# A nanobody against a DUF4810 protein

The target is a DUF4810 domain-containing protein from Aliiglaciecola litoralis, possibly a single domain of it. Its site is mostly helical, with adjoining loops, and mixes aromatic, aliphatic and charged side chains. The binder is a nanobody, and residues are numbered sequentially along each chain, not by an antibody scheme.

Target sequence: MYYWGNYSSTLYHYKKNLTDEKLAEHKKSLLEIITKSNELELNTPPGVYAELGYIYYNAGDFIKAEEYISLEAKTYPESQYFMNQILLKINENK

Starting nanobody: QVQLVETGGGLVQPGGSLRLSCTASGFTSDPPYVTWYRQAPGKQRELVAVIFLFNDSTNYTDSVRGRFTISRDNTKNMVYLQMNSLKPEDTAVYYCNVGSSSSWGQGTQVTVSS

In silico complex, binder last:
Amino acid sequence: MYYWGNYSSTLYHYKKNLTDEKLAEHKKSLLEIITKSNELELNTPPGVYAELGYIYYNAGDFIKAEEYISLEAKTYPESQYFMNQILLKINENK
Amino acid sequence: QVQLVETGGGLVQPGGSLRLSCTASGFTSDPPYVTWYRQAPGKQRELVAVIFLFNDSTNYTDSVRGRFTISRDNTKNMVYLQMNSLKPEDTAVYYCNVGSSSSWGQGTQVTVSS
């Protein structure tokens, strides 16, 4: 069972307009999902950490990008192969 | 709440091609990513390919890289796996999944006869 909060709404609006404002709202939604999941004693949903990792990577924050991609791999070991490929790319562009 | 239906499997000769489809019903938004898995008899499920829906980024396991292509059609709410240059080793039941869900569909059988 996962808490998805406003994920669908903020993703839709970001993909429709692709503005910094809509990206910031979607990022906020992802962070709220993490906070609320912890409060509910639920795992953060699959893909939320990975998406934050991509957001930080595109913003040039490679330390946070690596941190979140690693959290996805730790939380969902079945994703580890693909998360490791992303980590290699992050480290190549540091 | 999310129901996944895999279609497009079949019997094909080595070197042939198939296109698998994954349709999610009861799904009101894009998931963060969609993954194809496969399971051969007596083996554990293994990763095949992933597509991240927010930026269309893709990745593949080494055994299928260059032969398989994962793609998405937003207008039909479908994810595809195009399988070219099929080998007997590709014989398996193929499953799609939205993230790391513990809920699996029936899958679609791919048989590559030698």
């Amino acid at each position: 069972m996962y808490y998805w909060g406003n994920y669908s709404s903020t993703l839709y609006h970001y993909k429709k307009n692709l503005t910094d404002e809509k990206l910031a709202e979607h990022k906020k939604s992802l962070l709220e999902i993490i906070t609320k999941s912890n409060e509910l004693e639920l795992n953060t949903p699959p893909g939320v950490y990975a998406e934050l990792g991509y957001i930080y990577y595109n913003a040039g924050d490679f330390i946070k990008a690596e941190e979140y991609i690693s959290l996805e791999a730790k939380t969902y070991p079945e994703s580890q192969y693909f998360m490791n490929q992303i980590l290699l790319k992050i480290n190549e562009n540091k | 709440q999310v129901q996944l239906v895999e279609t497009g499997g079949g019997l094909v000769q080595p070197g042939g091609s198939l296109r698998l489809s994954c349709t999610a019903s009861g799904f009101t938004s894009d998931p963060p990513y969609v993954t194809w898995y496969r399971q051969a008899p007596g083996k554990q499920r293994e990763l095949v390919a992933v597509i991240f829906l927010f930026n269309d980024s893709t990745n593949y396991t080494d055994s299928v890289r260059g032969r398989f292509t994962i793609s998405r059609d937003n207008t039909k709410n479908m994810v595809y796996l195009q399988m070219n240059s099929l080998k007997p080793e590709d014989t398996a039941v193929y499953y799609c999944n939205v993230g790391s869900s513990s809920s699996w569909g029936q899958g679609t059988q791919v048989t590559v006869s030698s």

Every structure and binding effect described here is computed, not measured. Each mutant is made from the working design, the best so far, and compared with it. Edits always refer to the binder.

## CDR1 near the target's N-terminal end

I wonder, what does P32I do to recognition of the target? Predicted recognition suffers badly. P32 rests against target W4, Y7, P46 and G47, whereas the isoleucine mutant cannot be placed reliably. Both residues are nonpolar, so proline's compact ring or its restraint on the backbone probably matters more than greasiness.

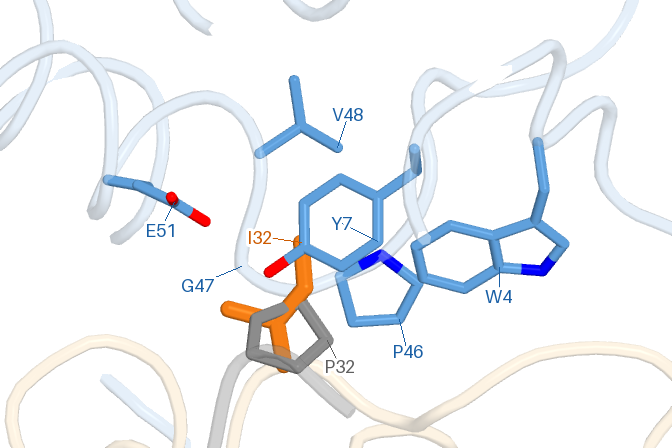
P32I beside target W4, Y7, P46 and G47, with the old side chain gray, the new one orange and target residues blue. Here and below, any dashes link polar atoms that lie close in one sampled model; the text counts only contacts that most of the models share.

Is binding preserved in the D30G mutant? It is predicted to be preserved and improved. D30 only grazes target Y7 and L11, and glycine just brushes Y7. Elsewhere, binder F27 gains packing on target W4, and binder F54 a backbone hydrogen bond to target K15. Glycine may let the loop settle differently, though its own contacts explain little. D30G joins the working design.

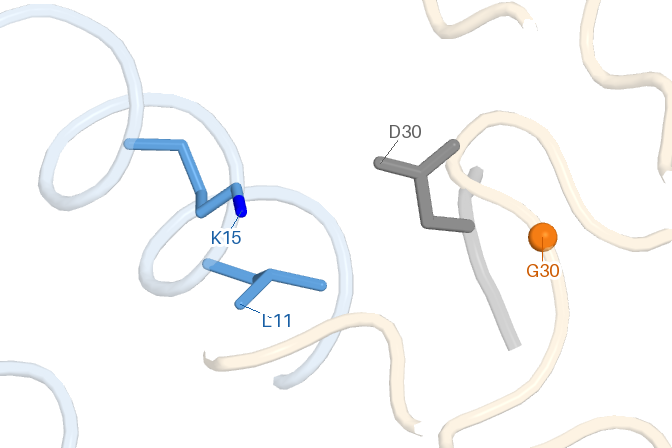
D30G with target L11 and K15.

## CDR2 against the helices

How does F52L alter recognition? Modelled recognition worsens sharply. F52 lies against target Y54, M83 and I86, and with leucine no dependable complex emerges. This hydrophobic patch seems to need the reach and flat face of a ring.

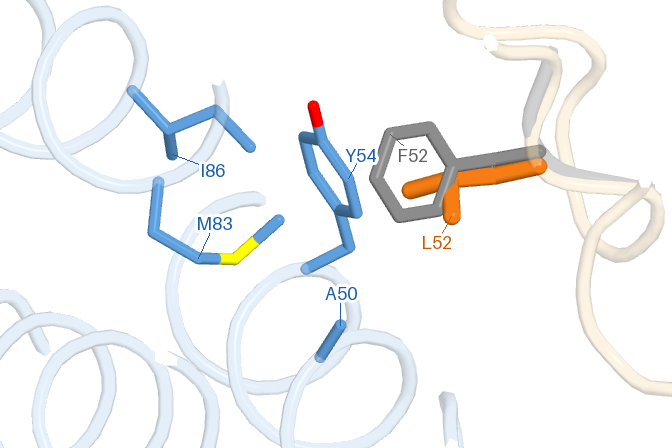
F52L with target A50, Y54, M83 and I86.

Can you tell me whether binding gets worse or better with L53I/S57A? Better, the prediction says. I53 keeps the backbone hydrogen bond to target K15. A57 gives up serine's hydrogen bond to target Y54 but still packs against it, while binder F54 loses touch with target L23 and H26. The serine's bond is evidently dispensable here, but the contacts do not explain the gain, and neither edit can be credited alone. Both are carried forward.

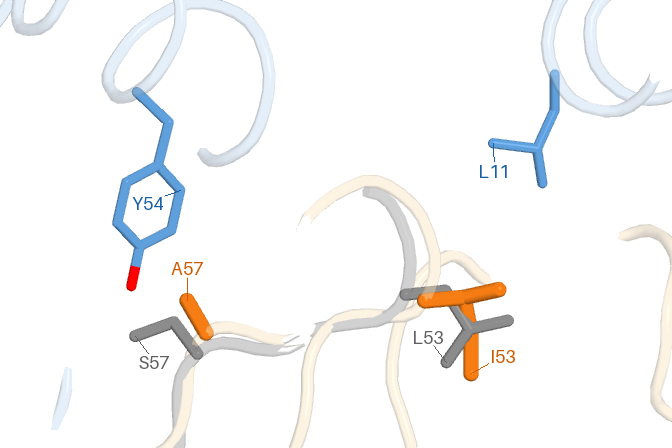
L53I/S57A with target L11 and Y54.

Tighter or looser binding after F54R? Much looser, by prediction. Binder F54 nestles among target Y14, E51, Y54 and I55, with its backbone bonded to K15. The arginine mutant finds no convincing fit. Although target E51 offers an opposite charge, this largely nonpolar pocket beside K15 probably accommodates a long cation poorly.

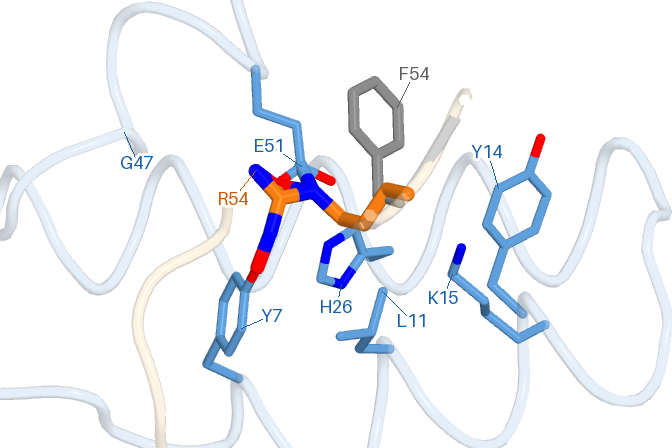
F54R with target Y14, K15, H26 and E51.

How would you characterise the impact of F52Y on the bound state? The computed bound state is strongly destabilised. Tyrosine keeps phenylalanine's contacts with target A50 and Y54 but loses M83. Binder P32 also loses target P46, binder L47 loses target Y81, and binder F54 shifts from target Y54 toward L11, L23 and H26. Together with F52L, this suggests a close-fitting spot that wants a ring without a polar hydroxyl.

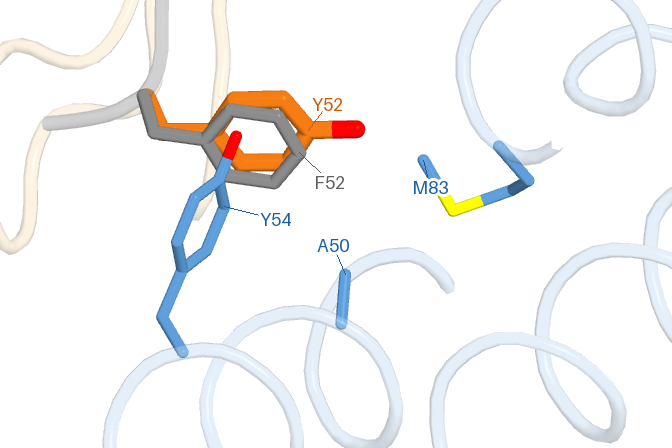
F52Y with target A50, Y54 and M83.

## CDR1 beside W4 and S8 of the target

Could you help me understand the effect of S29Q? Predicted recognition looks essentially the same. Serine hardly reaches target S8, while the longer glutamine packs on W4 and S8. Binder F54 shifts as it does with F52Y, so that shift alone is a poor guide to outcome. Added contact at this edge brings no clear benefit, and the working design keeps serine.

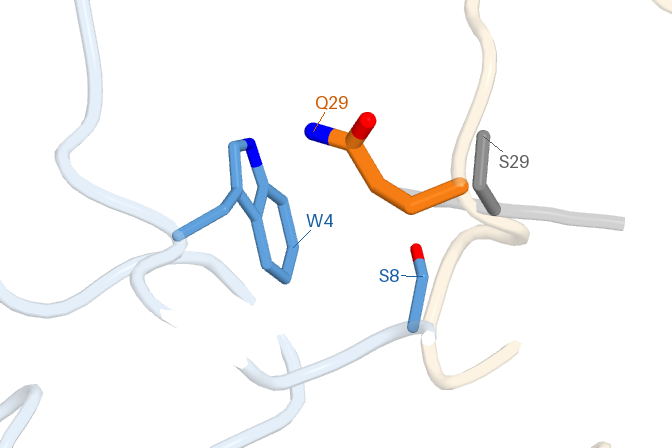
S29Q with target W4 and S8.

Is binding preserved with P31S/P32D? No, it is predicted to fall steeply, and the mutant has no trustworthy placement. P31 makes no lasting target contact, but P32 sits against target W4, Y7, P46 and G47. Putting a charge there is a plausible cause, as is loosening the loop by removing both prolines.

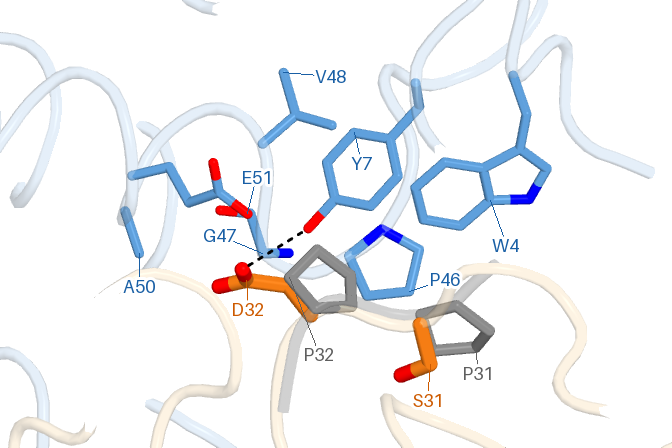
P31S/P32D with target W4, Y7, P46, G47 and E51.

## Charge and shape across CDR1 and CDR2

How does D56L change the way the binder recognises the target? Recognition worsens greatly in the model, which yields no reliable complex. D56 forms a salt bridge with target K15. Leucine cannot pair with that charge, which suggests that the bridge helps anchor CDR2.

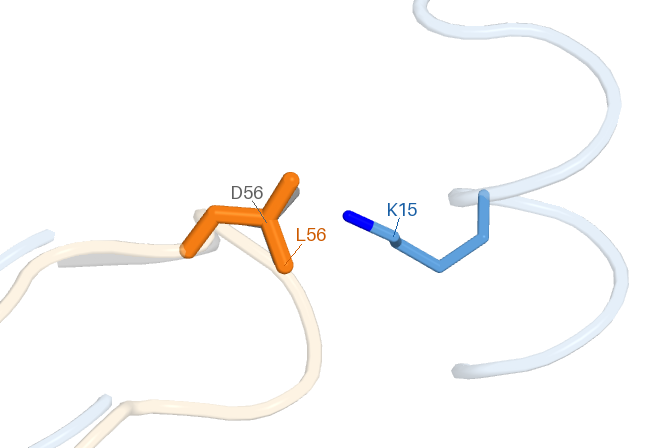
D56L, laid onto the earlier design's pose, with target K15.

Does binding get worse or better with P31G/P32H? Far worse, most likely, as the model cannot settle on a fit. Glycine frees the backbone at a position with no steady contact, while histidine puts a larger, polar ring where P32 meets target W4 and Y7. Either could disturb the loop.

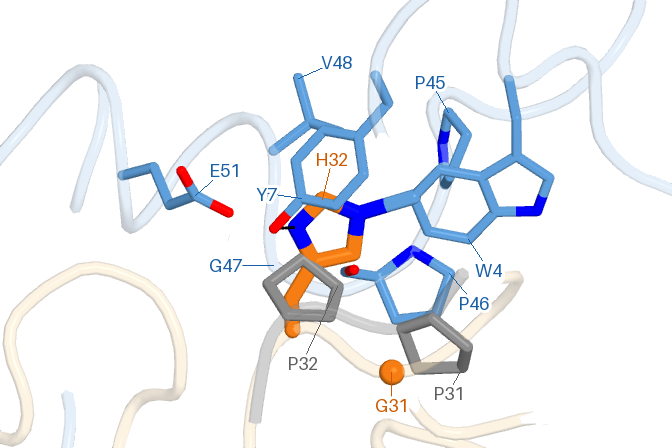
P31G/P32H with target W4, Y7, P46 and G47.

Tighter or looser after P32Y/F54A? Binding is expected to be much looser, and no credible arrangement appears. Tyrosine may crowd P32's place by target P46 and G47, while alanine would leave the pocket at target Y14 and I55 largely empty. Their shares of the loss cannot be separated.

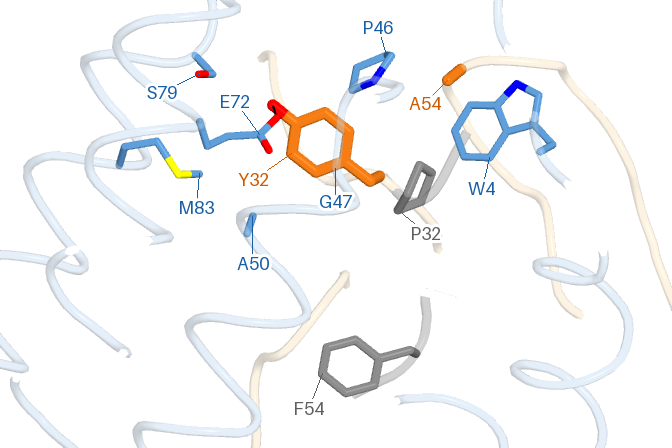
P32Y/F54A with target W4, P46, G47 and A50.

What is the impact of P32Q/I53F on the bound state? It is heavily destabilised in the prediction, leaving the binder's position uncertain. Glutamine replaces the proline against target W4 and Y7, and phenylalanine adds bulk where the backbone bonds to target K15. Since P32I alone is so costly, losing proline could be enough, and little can be concluded about F53.

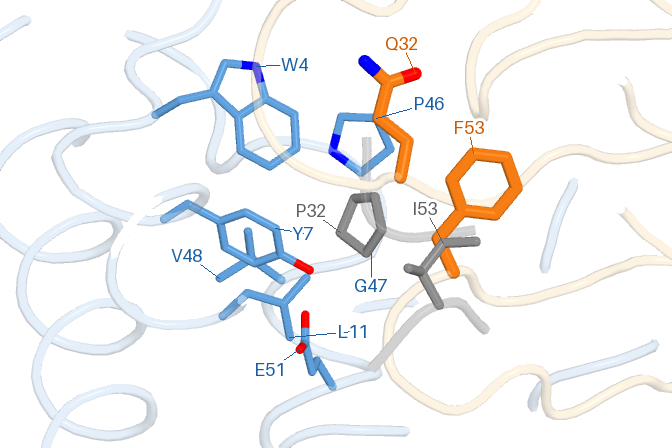
P32Q/I53F with target W4, Y7, L11 and G47.

I wonder how P32K/F54V affects recognition? Computed recognition suffers severely, with no dependable binding geometry. Lysine brings a flexible, charged chain to proline's place by target W4 and Y7. Valine may be too short to reach target Y14 and I55 as phenylalanine does, but it is not tested alone.

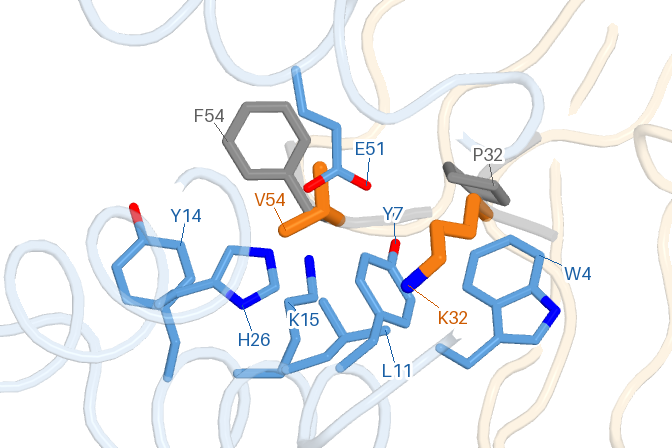
P32K/F54V, laid onto the earlier design's pose, with target W4, Y7, Y14, K15 and E51.

Is binding preserved in the F52L/N55D mutant? No, predicted binding is greatly reduced, and the complex is again unresolved. F52 packs on target A50, Y54 and M83, while N55 only skims target K15 and Y54. F52L already does comparable harm on its own, so all we learn about aspartate is that it does not compensate.

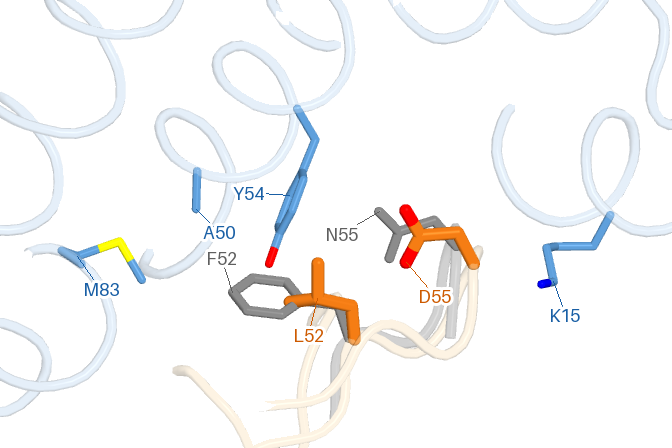
F52L/N55D, laid onto the earlier design's pose, with target K15, A50, Y54 and M83.

## The loops around P46, K15 and Y54 of the target

How does Y33V/N55F alter recognition? Modelled recognition worsens. V33 touches target P46 as well as the G47 that tyrosine contacts, and F55 packs on target Y54 and I55 where asparagine makes only glancing contact. Meanwhile, binder P32 loses target P46, and binder F54 moves off target Y54 toward L11, L23 and H26. The new packing may come at its neighbours' expense, though neither edit is isolated.

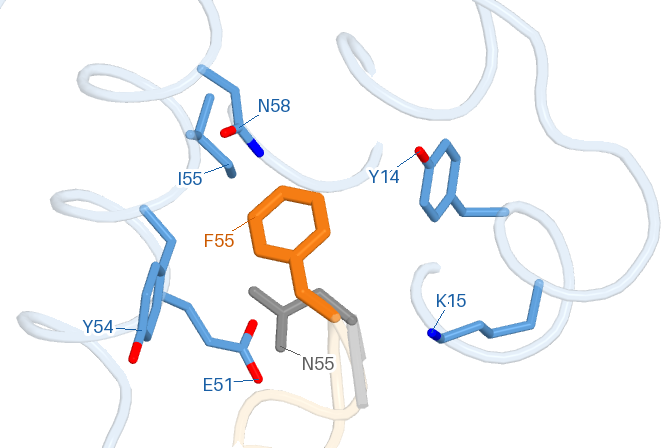
N55F with target Y14, K15, E51, Y54 and I55.

Can you tell me whether N55S/D56Q makes binding worse or better? Far worse, according to the model, which offers no secure placement. N55 has little contact to lose, but D56 pairs with target K15. Glutamine is polar yet uncharged, so this result, like D56L, points to a need for the negative charge, although N55S may contribute.

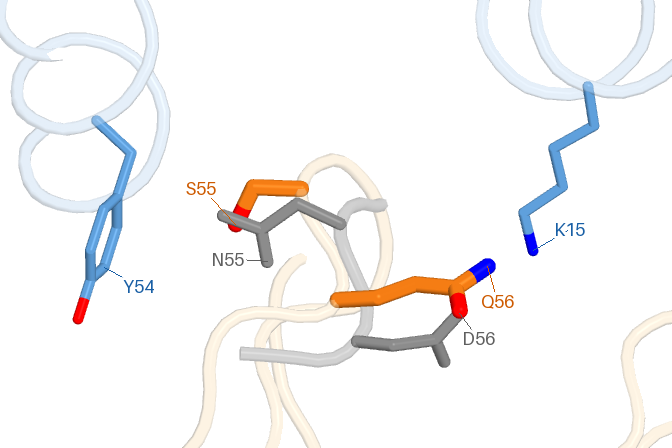
N55S/D56Q with target K15 and Y54.

Tighter or looser binding after G30D/F54L? Tighter, by prediction. L54 retains the packing on target Y14, E51 and I55 and the backbone bond to K15. It gives up target Y54, which binder N55 now packs against. D30 returns to lightly touching target Y7 and L11, while binder P32 loses target P46 and binder F52 loses target A50.

The pocket apparently does not require an aromatic ring. Because glycine was earlier favored at position 30, leucine is a tempting explanation, but it is never tested alone. Both edits enter the working design, undoing D30G.

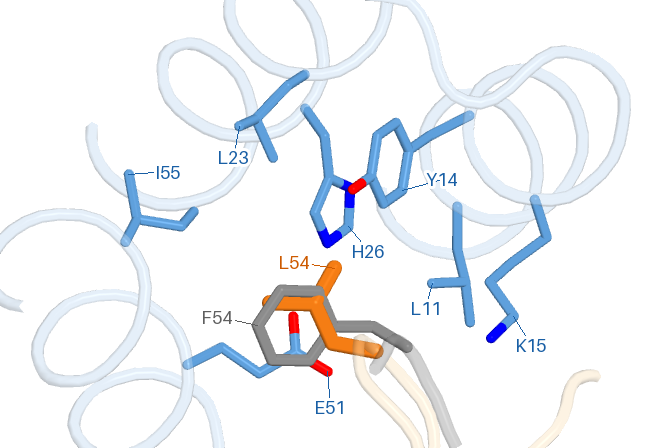
F54L with target L11, Y14, K15, E51 and I55.

How would you characterise the effect of Y33H/I53L on the bound state? The modelled bound state is greatly destabilised. Y33 packs on target G47 and hydrogen-bonds to E72, whereas the shorter histidine contacts only P46. L53 loses the backbone bond to target K15, merely brushing it and L11, and binder N55 comes off target Y54. Leucine made that backbone bond in the starting design, so the loss may reflect a wider shift rather than leucine itself.

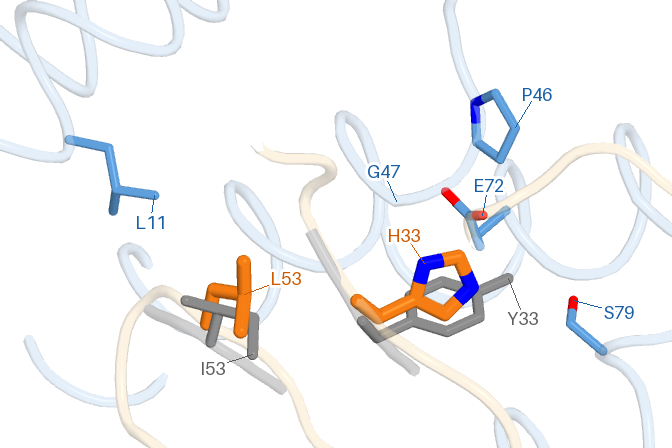
Y33H/I53L with target L11, P46, G47, E72 and S79.

Could you explain what P32F/N55E does to recognition? Predicted recognition suffers badly, and no reliable fit is found. P32 now packs on target W4, Y7, G47 and E51, and N55 on target Y54. Phenylalanine may be too bulky for proline's niche, and glutamate adds a charge beside binder D56. Either could be responsible.

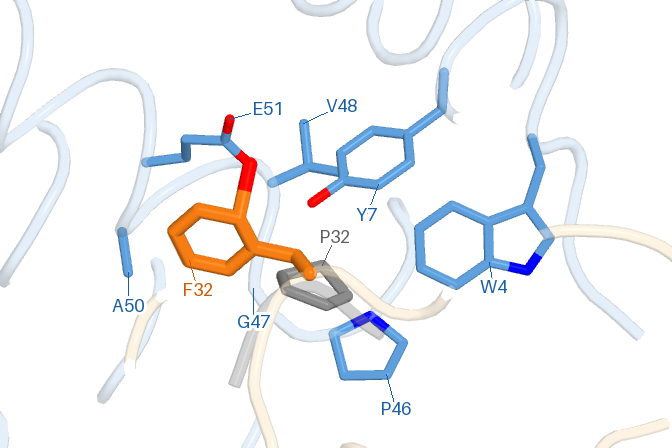
P32F/N55E with target W4, Y7, P46, G47 and E51.

## The interface as a whole

The best design carries L53I/F54L/S57A relative to the start. It is predicted to bind far better than the starting nanobody, with moderate confidence in its modelled interface.

Final nanobody: QVQLVETGGGLVQPGGSLRLSCTASGFTSDPPYVTWYRQAPGKQRELVAVIFILNDATNYTDSVRGRFTISRDNTKNMVYLQMNSLKPEDTAVYYCNVGSSSSWGQGTQVTVSS

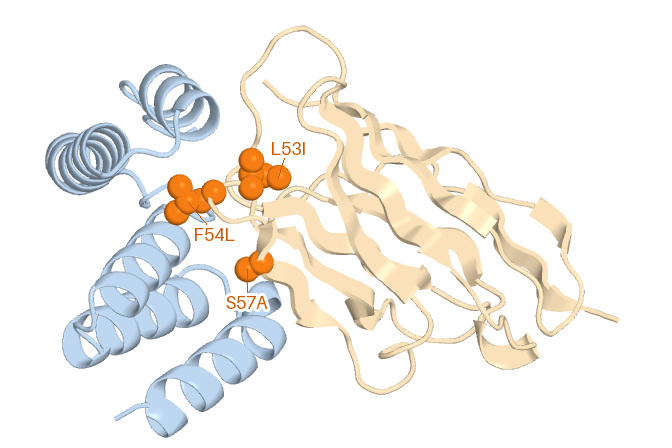
The whole final complex, with the target pale blue, the binder pale orange and side chains that differ from the start as orange spheres.

In CDR1, the predictions favor proline at binder position 32, against target W4, Y7 and G47. Every mutant replacing it fares far worse, though only isoleucine is tried alone. They also favor keeping Y33, which reaches target E72, on the evidence of paired edits. Positions 29 and 30 appear more forgiving.

In CDR2, they favor phenylalanine at 52 against target Y54, M83 and I86, and a sizeable nonpolar residue at 54, leucine in the best design, beside target Y14 and I55. Target K15 is best met by the backbones of binder 53 and 54 and the negative charge of D56. I53 and the small A57 are favored as a pair, with N55 retained. Binder L47, V50, N59 and T61 cover the target's Y81, F82 and Q85 patch, and S100 meets target Y76, but these positions are untested.

The predictions argue against replacing P32, shrinking F52 or adding a hydroxyl to it, placing arginine at 54 and neutralising D56. They also caution against adding bulk simply to make more contact.